Shaping a minibinder against TsaE

The starting design is a 78-residue minibinder that lays a short strand alongside a strand of its target, the bacterial tRNA threonylcarbamoyladenosine biosynthesis protein TsaE, while its helices cover a neighbouring loop. All structures and outcomes here are computed predictions, and no binding was measured.

Target sequence: MDLREAARRPWSAGSGTAGSHARSGGGPMSTELEPILVLSTDLPDPEATHRFGVELGRVLVSGDTLALIGPLGAGKTHLARGLAVGLEVDPDAWLTSPTFTLMAQFPCREGIFYHLDLYRLGHESALWELGFFDVLHAGGVVAVEWWDNFLDTLLPSTLVLRLDMIPQRPEARTLGIWTLPADGWEDRVKRLRALGLH

Starting binder sequence: MKPLSVEDAREAYLELAEEFPEFADFFEDYYESLAEDIKKASKGGGGVYTTIDAEPPDDLTEEEKEAWRAFLRALSER

In silico complex, binder last:
Amino acid sequence: MDLREAARRPWSAGSGTAGSHARSGGGPMSTELEPILVLSTDLPDPEATHRFGVELGRVLVSGDTLALIGPLGAGKTHLARGLAVGLEVDPDAWLTSPTFTLMAQFPCREGIFYHLDLYRLGHESALWELGFFDVLHAGGVVAVEWWDNFLDTLLPSTLVLRLDMIPQRPEARTLGIWTLPADGWEDRVKRLRALGLH
Amino acid sequence: MKPLSVEDAREAYLELAEEFPEFADFFEDYYESLAEDIKKASKGGGGVYTTIDAEPPDDLTEEEKEAWRAFLRALSER
Repeated sequence: MDLREAARRPWSAGSGTAGSHARSGGGPMSTELEPILVLSTDLPDPEATHRFGVELGRVLVSGDTLALIGPLGAGKTHLARGLAVGLEVDPDAWLTSPTFTLMAQFPCREGIFYHLDLYRLGHESALWELGFFDVLHAGGVVAVEWWDNFLDTLLPSTLVLRLDMIPQRPEARTLGIWTLPADGWEDRVKRLRALGLH
Repeated sequence: MKPLSVEDAREAYLELAEEFPEFADFFEDYYESLAEDIKKASKGGGGVYTTIDAEPPDDLTEEEKEAWRAFLRALSER
């Protein structure tokens, strides 16, 4: 299975790639948790993708972690820029064409906004050198592009955002947002559905 | 881990351009791109980070990939 096929399944963190570490007991964490669709919408053009990111960023809070998933050119970085605007990151600070940068951090309304792009990482050990796991638990807001390259590292509370292209509508995208029913999921769903885009 | 700085990027570029003049334009182009990113992020009080384990862009030649890795190593040594 190639990585692009694995990345098409927006909610696989607790299934195949996490290995067979599922508990056999009937504790509060079940291996059969089904993802909850939070929101689904079409975005007619890149400006709509950016504006959705702005609205979403306005409702993000410290501790929120987002996986931005989709093929190259799907608009993940446009969405991430919108998130930064909604989180009140200085608009002059945002990177347009990073070459060497894998992680950028920015002061924001919720403390620190971390933007990561894992596309160029070949090994999980590089995540440790980057401080990735410390960032996931630092209490800021984290947006990660190409996290599907390392699906076994997804947090159960992660908001999975999937962008896909629409055939014959080259500027349009579909957007789906999922979460697992893990701690705090009801509040997350309530916050996000209040966006009024669904 | 320490954020990248323009001074360190410049020192890495100048050192490698002197040692490998055939790649001087290559190092200059990457230095200028990186310096722009560093300056933008630091304006807002933020920072940018990388790791020596990052893979070079796929569209580079094999010689350019080695130059790219050399630049990354020089950055990390500062």

Binder G47 and Y49 form backbone hydrogen bonds along the target strand at L102, M103 and Q105. Binder Y30, L34, W68, F71 and L72 gather around target F100, and the binder loop from T51 to P57 reaches target E129, A126 and R120. Each variant is built on and compared with the template, meaning the best design so far.

What does Y30W+A41F+E55D do? The variant is expected to be a much weaker binder. In the template, Y30 rests on target T99 and F100, A41 grazes target A93, L95 and F106, and E55 holds target R120. The larger rings may crowd the interface, but the variant cannot be placed reliably, and no single edit can be blamed.

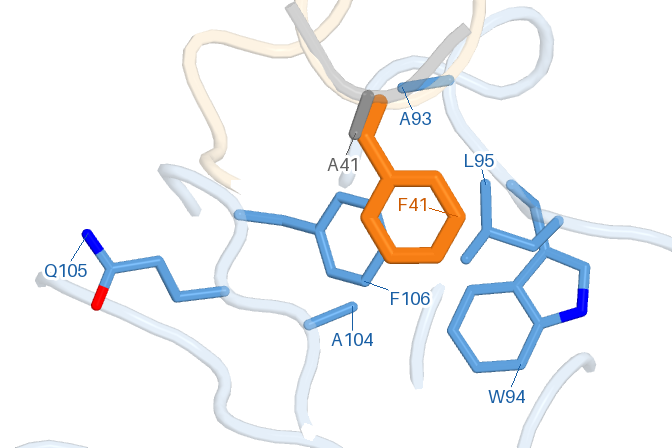
A41F is overlaid on the template's pose near target A93, L95 and F106, with the old side chain gray, the new one orange and target residues blue. The close-ups each come from a single predicted structure, whose polar contacts are dashed; some don't hold up in repeat predictions, and the text doesn't count them.

How does V48P+W68F fare? It is a far poorer predicted binder, with no dependable binding position. Binder V48 ordinarily lies against target T101, and W68 against target F100. Proline tends to distort strands, and phenylalanine offers less surface than tryptophan, so either edit could be responsible.

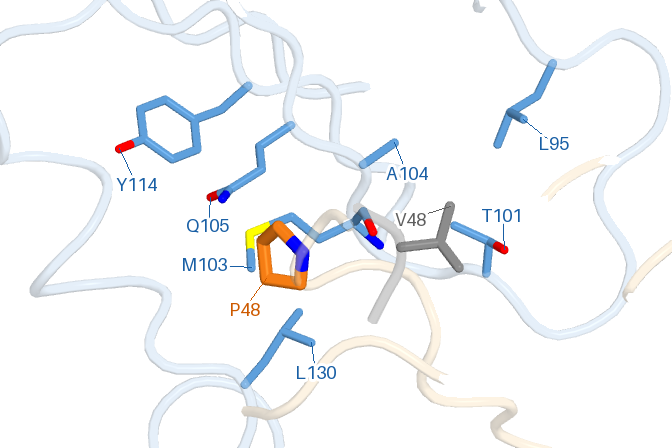
V48P is overlaid on the template's pose beside target T101, M103 and A104.

What about Y49Q, in the binder strand? It is predicted to be deleterious. Glutamine keeps the backbone pairing and the contact with target M103, but loses tyrosine's packing and hydrogen bond with target Q105. Binder M1 also leaves target L130. Backbone pairing therefore seems to be only part of what Y49 supplies.

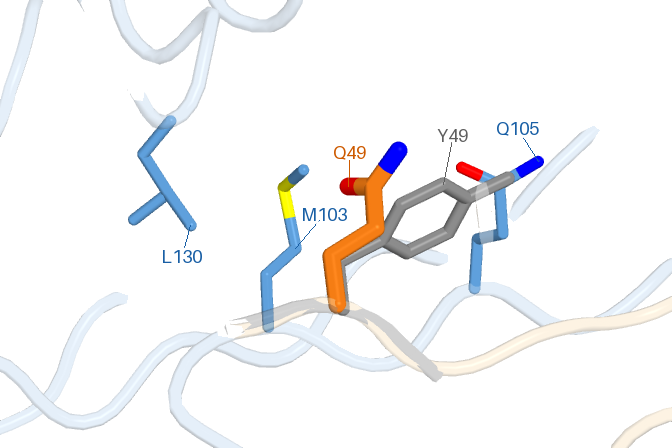
Y49Q is shown with target M103, Q105 and L130.

Does T51S, just past the strand, make a difference? It is predicted to be neutral, and the template keeps threonine. Serine gives up the packing on target L102 but retains the hydrogen bond to target E129, suggesting that threonine's methyl group is dispensable here.

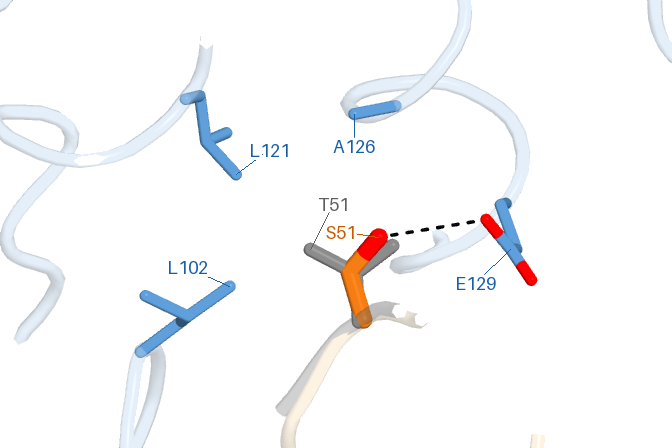
T51S is shown near target L102 and E129, with the old binder overlaid on the new pose.

What comes of Y30R+D53Y? The pair is expected to help, and this variant becomes the template. In the binder's second helix, R30 still meets target F100, though no longer T99. Binder D53 sat on target A126 with its negative charge near that of target E129, whereas Y53 packs against both residues. Trading repulsion for contact plausibly explains the gain, although neither edit is tested alone.

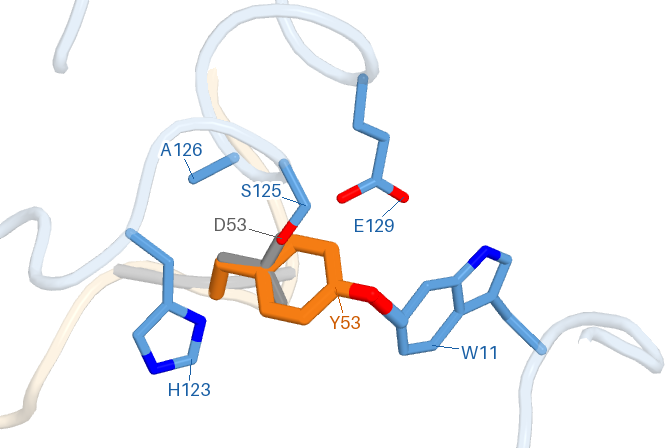
D53Y is shown near target A126 and E129, with the old binder overlaid on the new pose.

How does the design respond to Y49F+A67K? It is expected to be a much weaker binder, and its placement becomes uncertain. Phenylalanine lacks the hydroxyl that lets the Y49 side chain hydrogen-bond to target Q105. Lysine adds length and charge in the third helix, where A67 touched target L3. Either change might account for the loss.

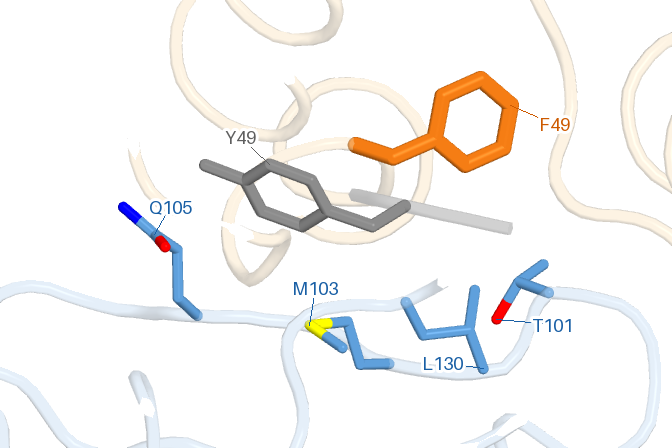
Y49F appears with target T101, M103, Q105 and L130.

What happens with G47K, at the start of the binder strand? The edit is predicted to be beneficial and joins the template. The backbone hydrogen bond to target Q105 remains, and lysine now also packs against that residue. Binder K40 gains contact with target D92 and A93 as well. The added surface may be the reason, and replacing flexible glycine may also steady the strand.

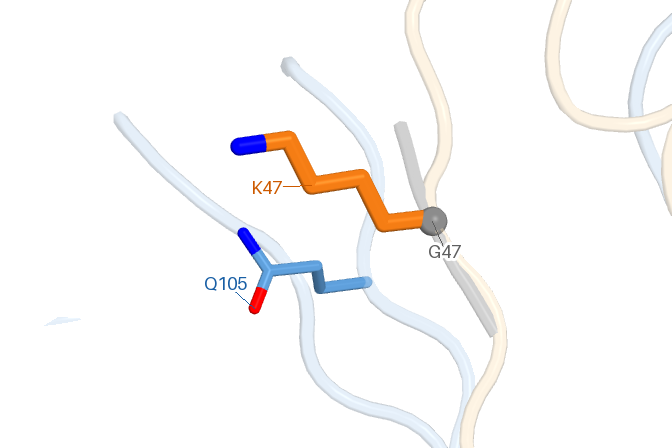
G47K is shown beside target Q105.

What is the effect of Y49L? It is expected to hurt badly. Like glutamine, leucine preserves the backbone pairing and the contact with target M103 but loses hold of target Q105. A new hydrogen bond from binder D37 to the backbone of target T99 does not compensate. Hydrophobic bulk alone appears to be a poor substitute for tyrosine's reach and polar tip.

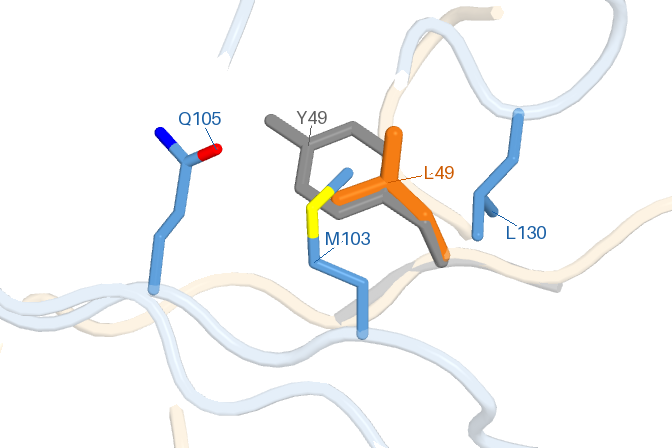
Y49L appears with target M103, Q105 and L130.

How does L34M+E55L compare? It is predicted to be neutral and is not kept. Methionine covers target F100 as leucine did, and binder V48 picks up target A104. L55 loses a hydrogen bond to target R120 but keeps the backbone pairing and packing there, which suggests that the negative charge is not essential.

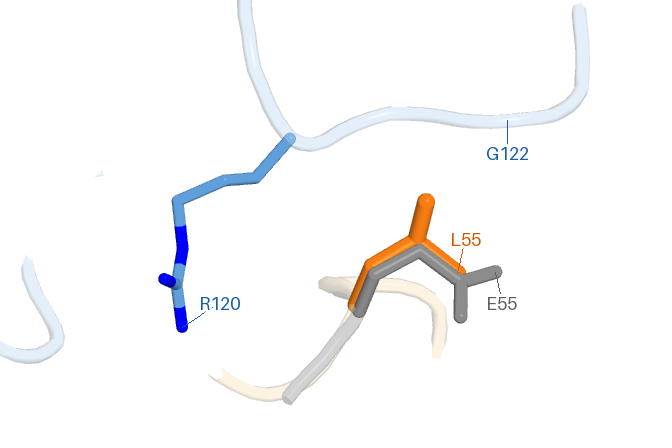
E55L is shown near target R120 and G122, with the old binder overlaid on the new pose.

Where does M1P+D29R+G45L lead? It gives a far poorer predicted binder that has no reliable placement. In the template, M1 leans on target L130, D29 makes no lasting target contact, and G45 only brushes target P107. The loop before the binder strand may need glycine's flexibility, but the contacts do not identify a cause.

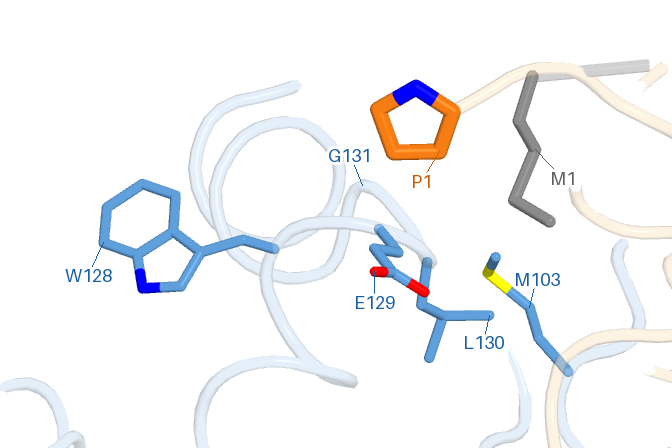
M1P is shown with target E129, L130 and G131.

What does D37H+A41F+E55K bring? It is predicted to be strongly deleterious. F41 extends alanine's contact with target L95 to W94, A104 and F106. However, H37 loses aspartate's packing on target L95 and P98, and binder K40 lets go of target D92, A93 and W94. K55 keeps its backbone pairing with target R120, but loses another hydrogen bond to it and brings a like charge nearby. The edits cannot be separated, but new packing in one place can evidently accompany a poorer design.

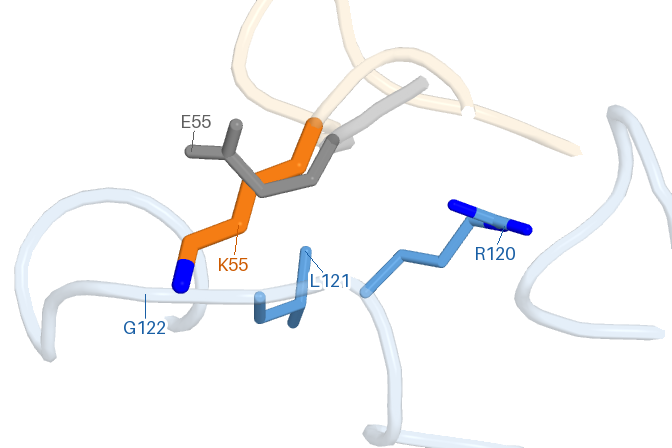
E55K appears beside target R120, L121 and G122.

And M1P+R30F+S76G? This variant is expected to be a stronger binder and becomes the template. P1 touches target G131 as well as L130, and F30 replaces arginine against target F100, although binder L72 loses its contact there. Binder position 76 has no stable target contact before or after. Ring-on-ring packing and a snugger chain end are both plausible reasons. M1P also appeared in a much poorer variant, a reminder that a group's result is no verdict on each member.

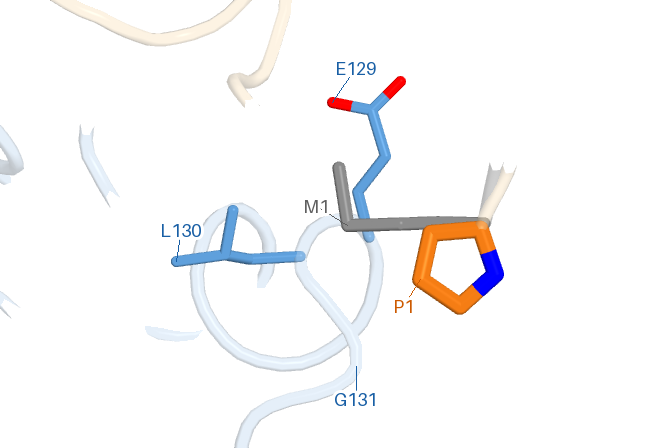
M1P is shown near target L130 and G131, with the old binder overlaid on the new pose.

What follows from T50A+E66R? The pair is expected to hurt. Binder T50 hydrogen-bonds to the backbone of target F100, while alanine, lacking a hydroxyl, merely skims target F100 and L130. Binder position 66 does not consistently meet the target in either form, so the lost bond is the likelier cause, though unproven.

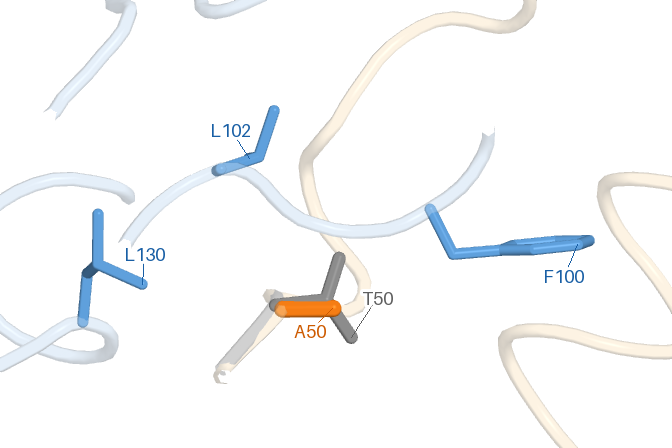
T50A is shown with target F100, L102 and L130.

How does F27M+E63T turn out? It is a poorer predicted binder, although neither position has a persistent target contact before or after. Elsewhere, binder T51 loses its hydrogen bond to target E129, while binder F30 and L72 gain contact with target T99 and F100, respectively. A shift in the binder's internal packing is a possible, indirect explanation.

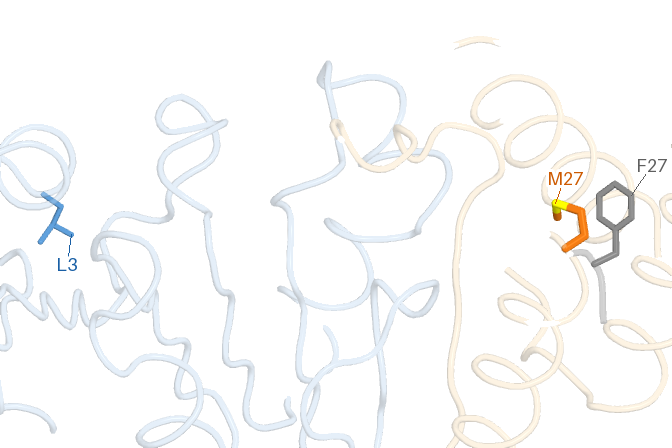
F27M is shown with target L3.

What does E22D+E55L+E63D change? It is predicted to be neutral, so the template stands. Binder positions 22 and 63 remain without regular target contact. L55 keeps the backbone pairing and packing with target R120 and adds a hydrogen bond through its own backbone, again suggesting that glutamate's charge matters little.

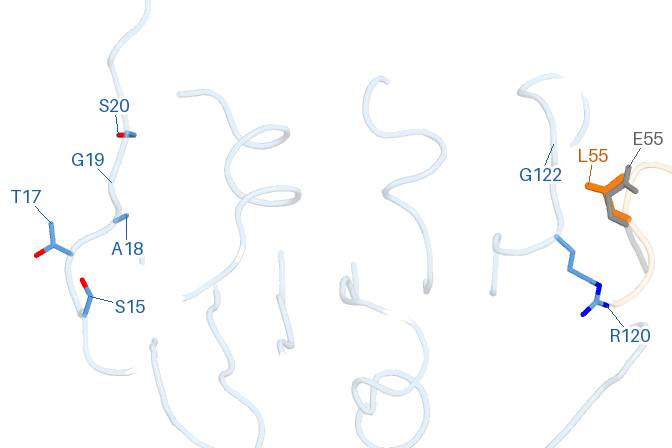
E55L appears with target R120, G122, S15 and T17 through S20.

The best design overall carries M1P+Y30F+G47K+D53Y+S76G. It is a far better predicted binder than the starting design, and its interface is modelled with confidence.

Final binder sequence: PKPLSVEDAREAYLELAEEFPEFADFFEDFYESLAEDIKKASKGGGKVYTTIYAEPPDDLTEEEKEAWRAFLRALGER

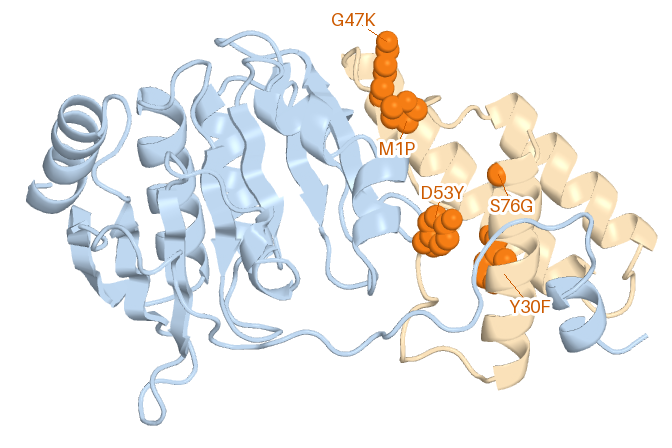
The whole final complex shows the target in pale blue and the binder in pale orange, with side chains that differ from the start as orange spheres.

Against this target, the predictions favor a binder strand at positions 47 to 49 paired with target L102, M103 and Q105. The clearest preferences, each supported by single edits, are lysine over glycine at 47 and tyrosine at 49, both with side chains that reach target Q105. Around target F100, the favored design places aromatic or aliphatic side chains at 30, 34, 68 and 71, with T50 supplying a hydroxyl to the target backbone. Binder D37 and K40 hold the target stretch from D92 to P98, and P1 covers target L130 and G131. Near target E129, the predictions accept threonine or serine at 51 and appear to prefer an uncharged ring at 53. Glutamate and leucine serve about equally at 55, where the backbone pairs with target R120.

The predictions disfavor glutamine or leucine at binder position 49. With less certainty, because these edits came in groups, they also argue against proline within the strand, a bulky ring at 41, leucine in place of G45 or methionine in place of F27, and removal of the hydroxyl at 49 or 50.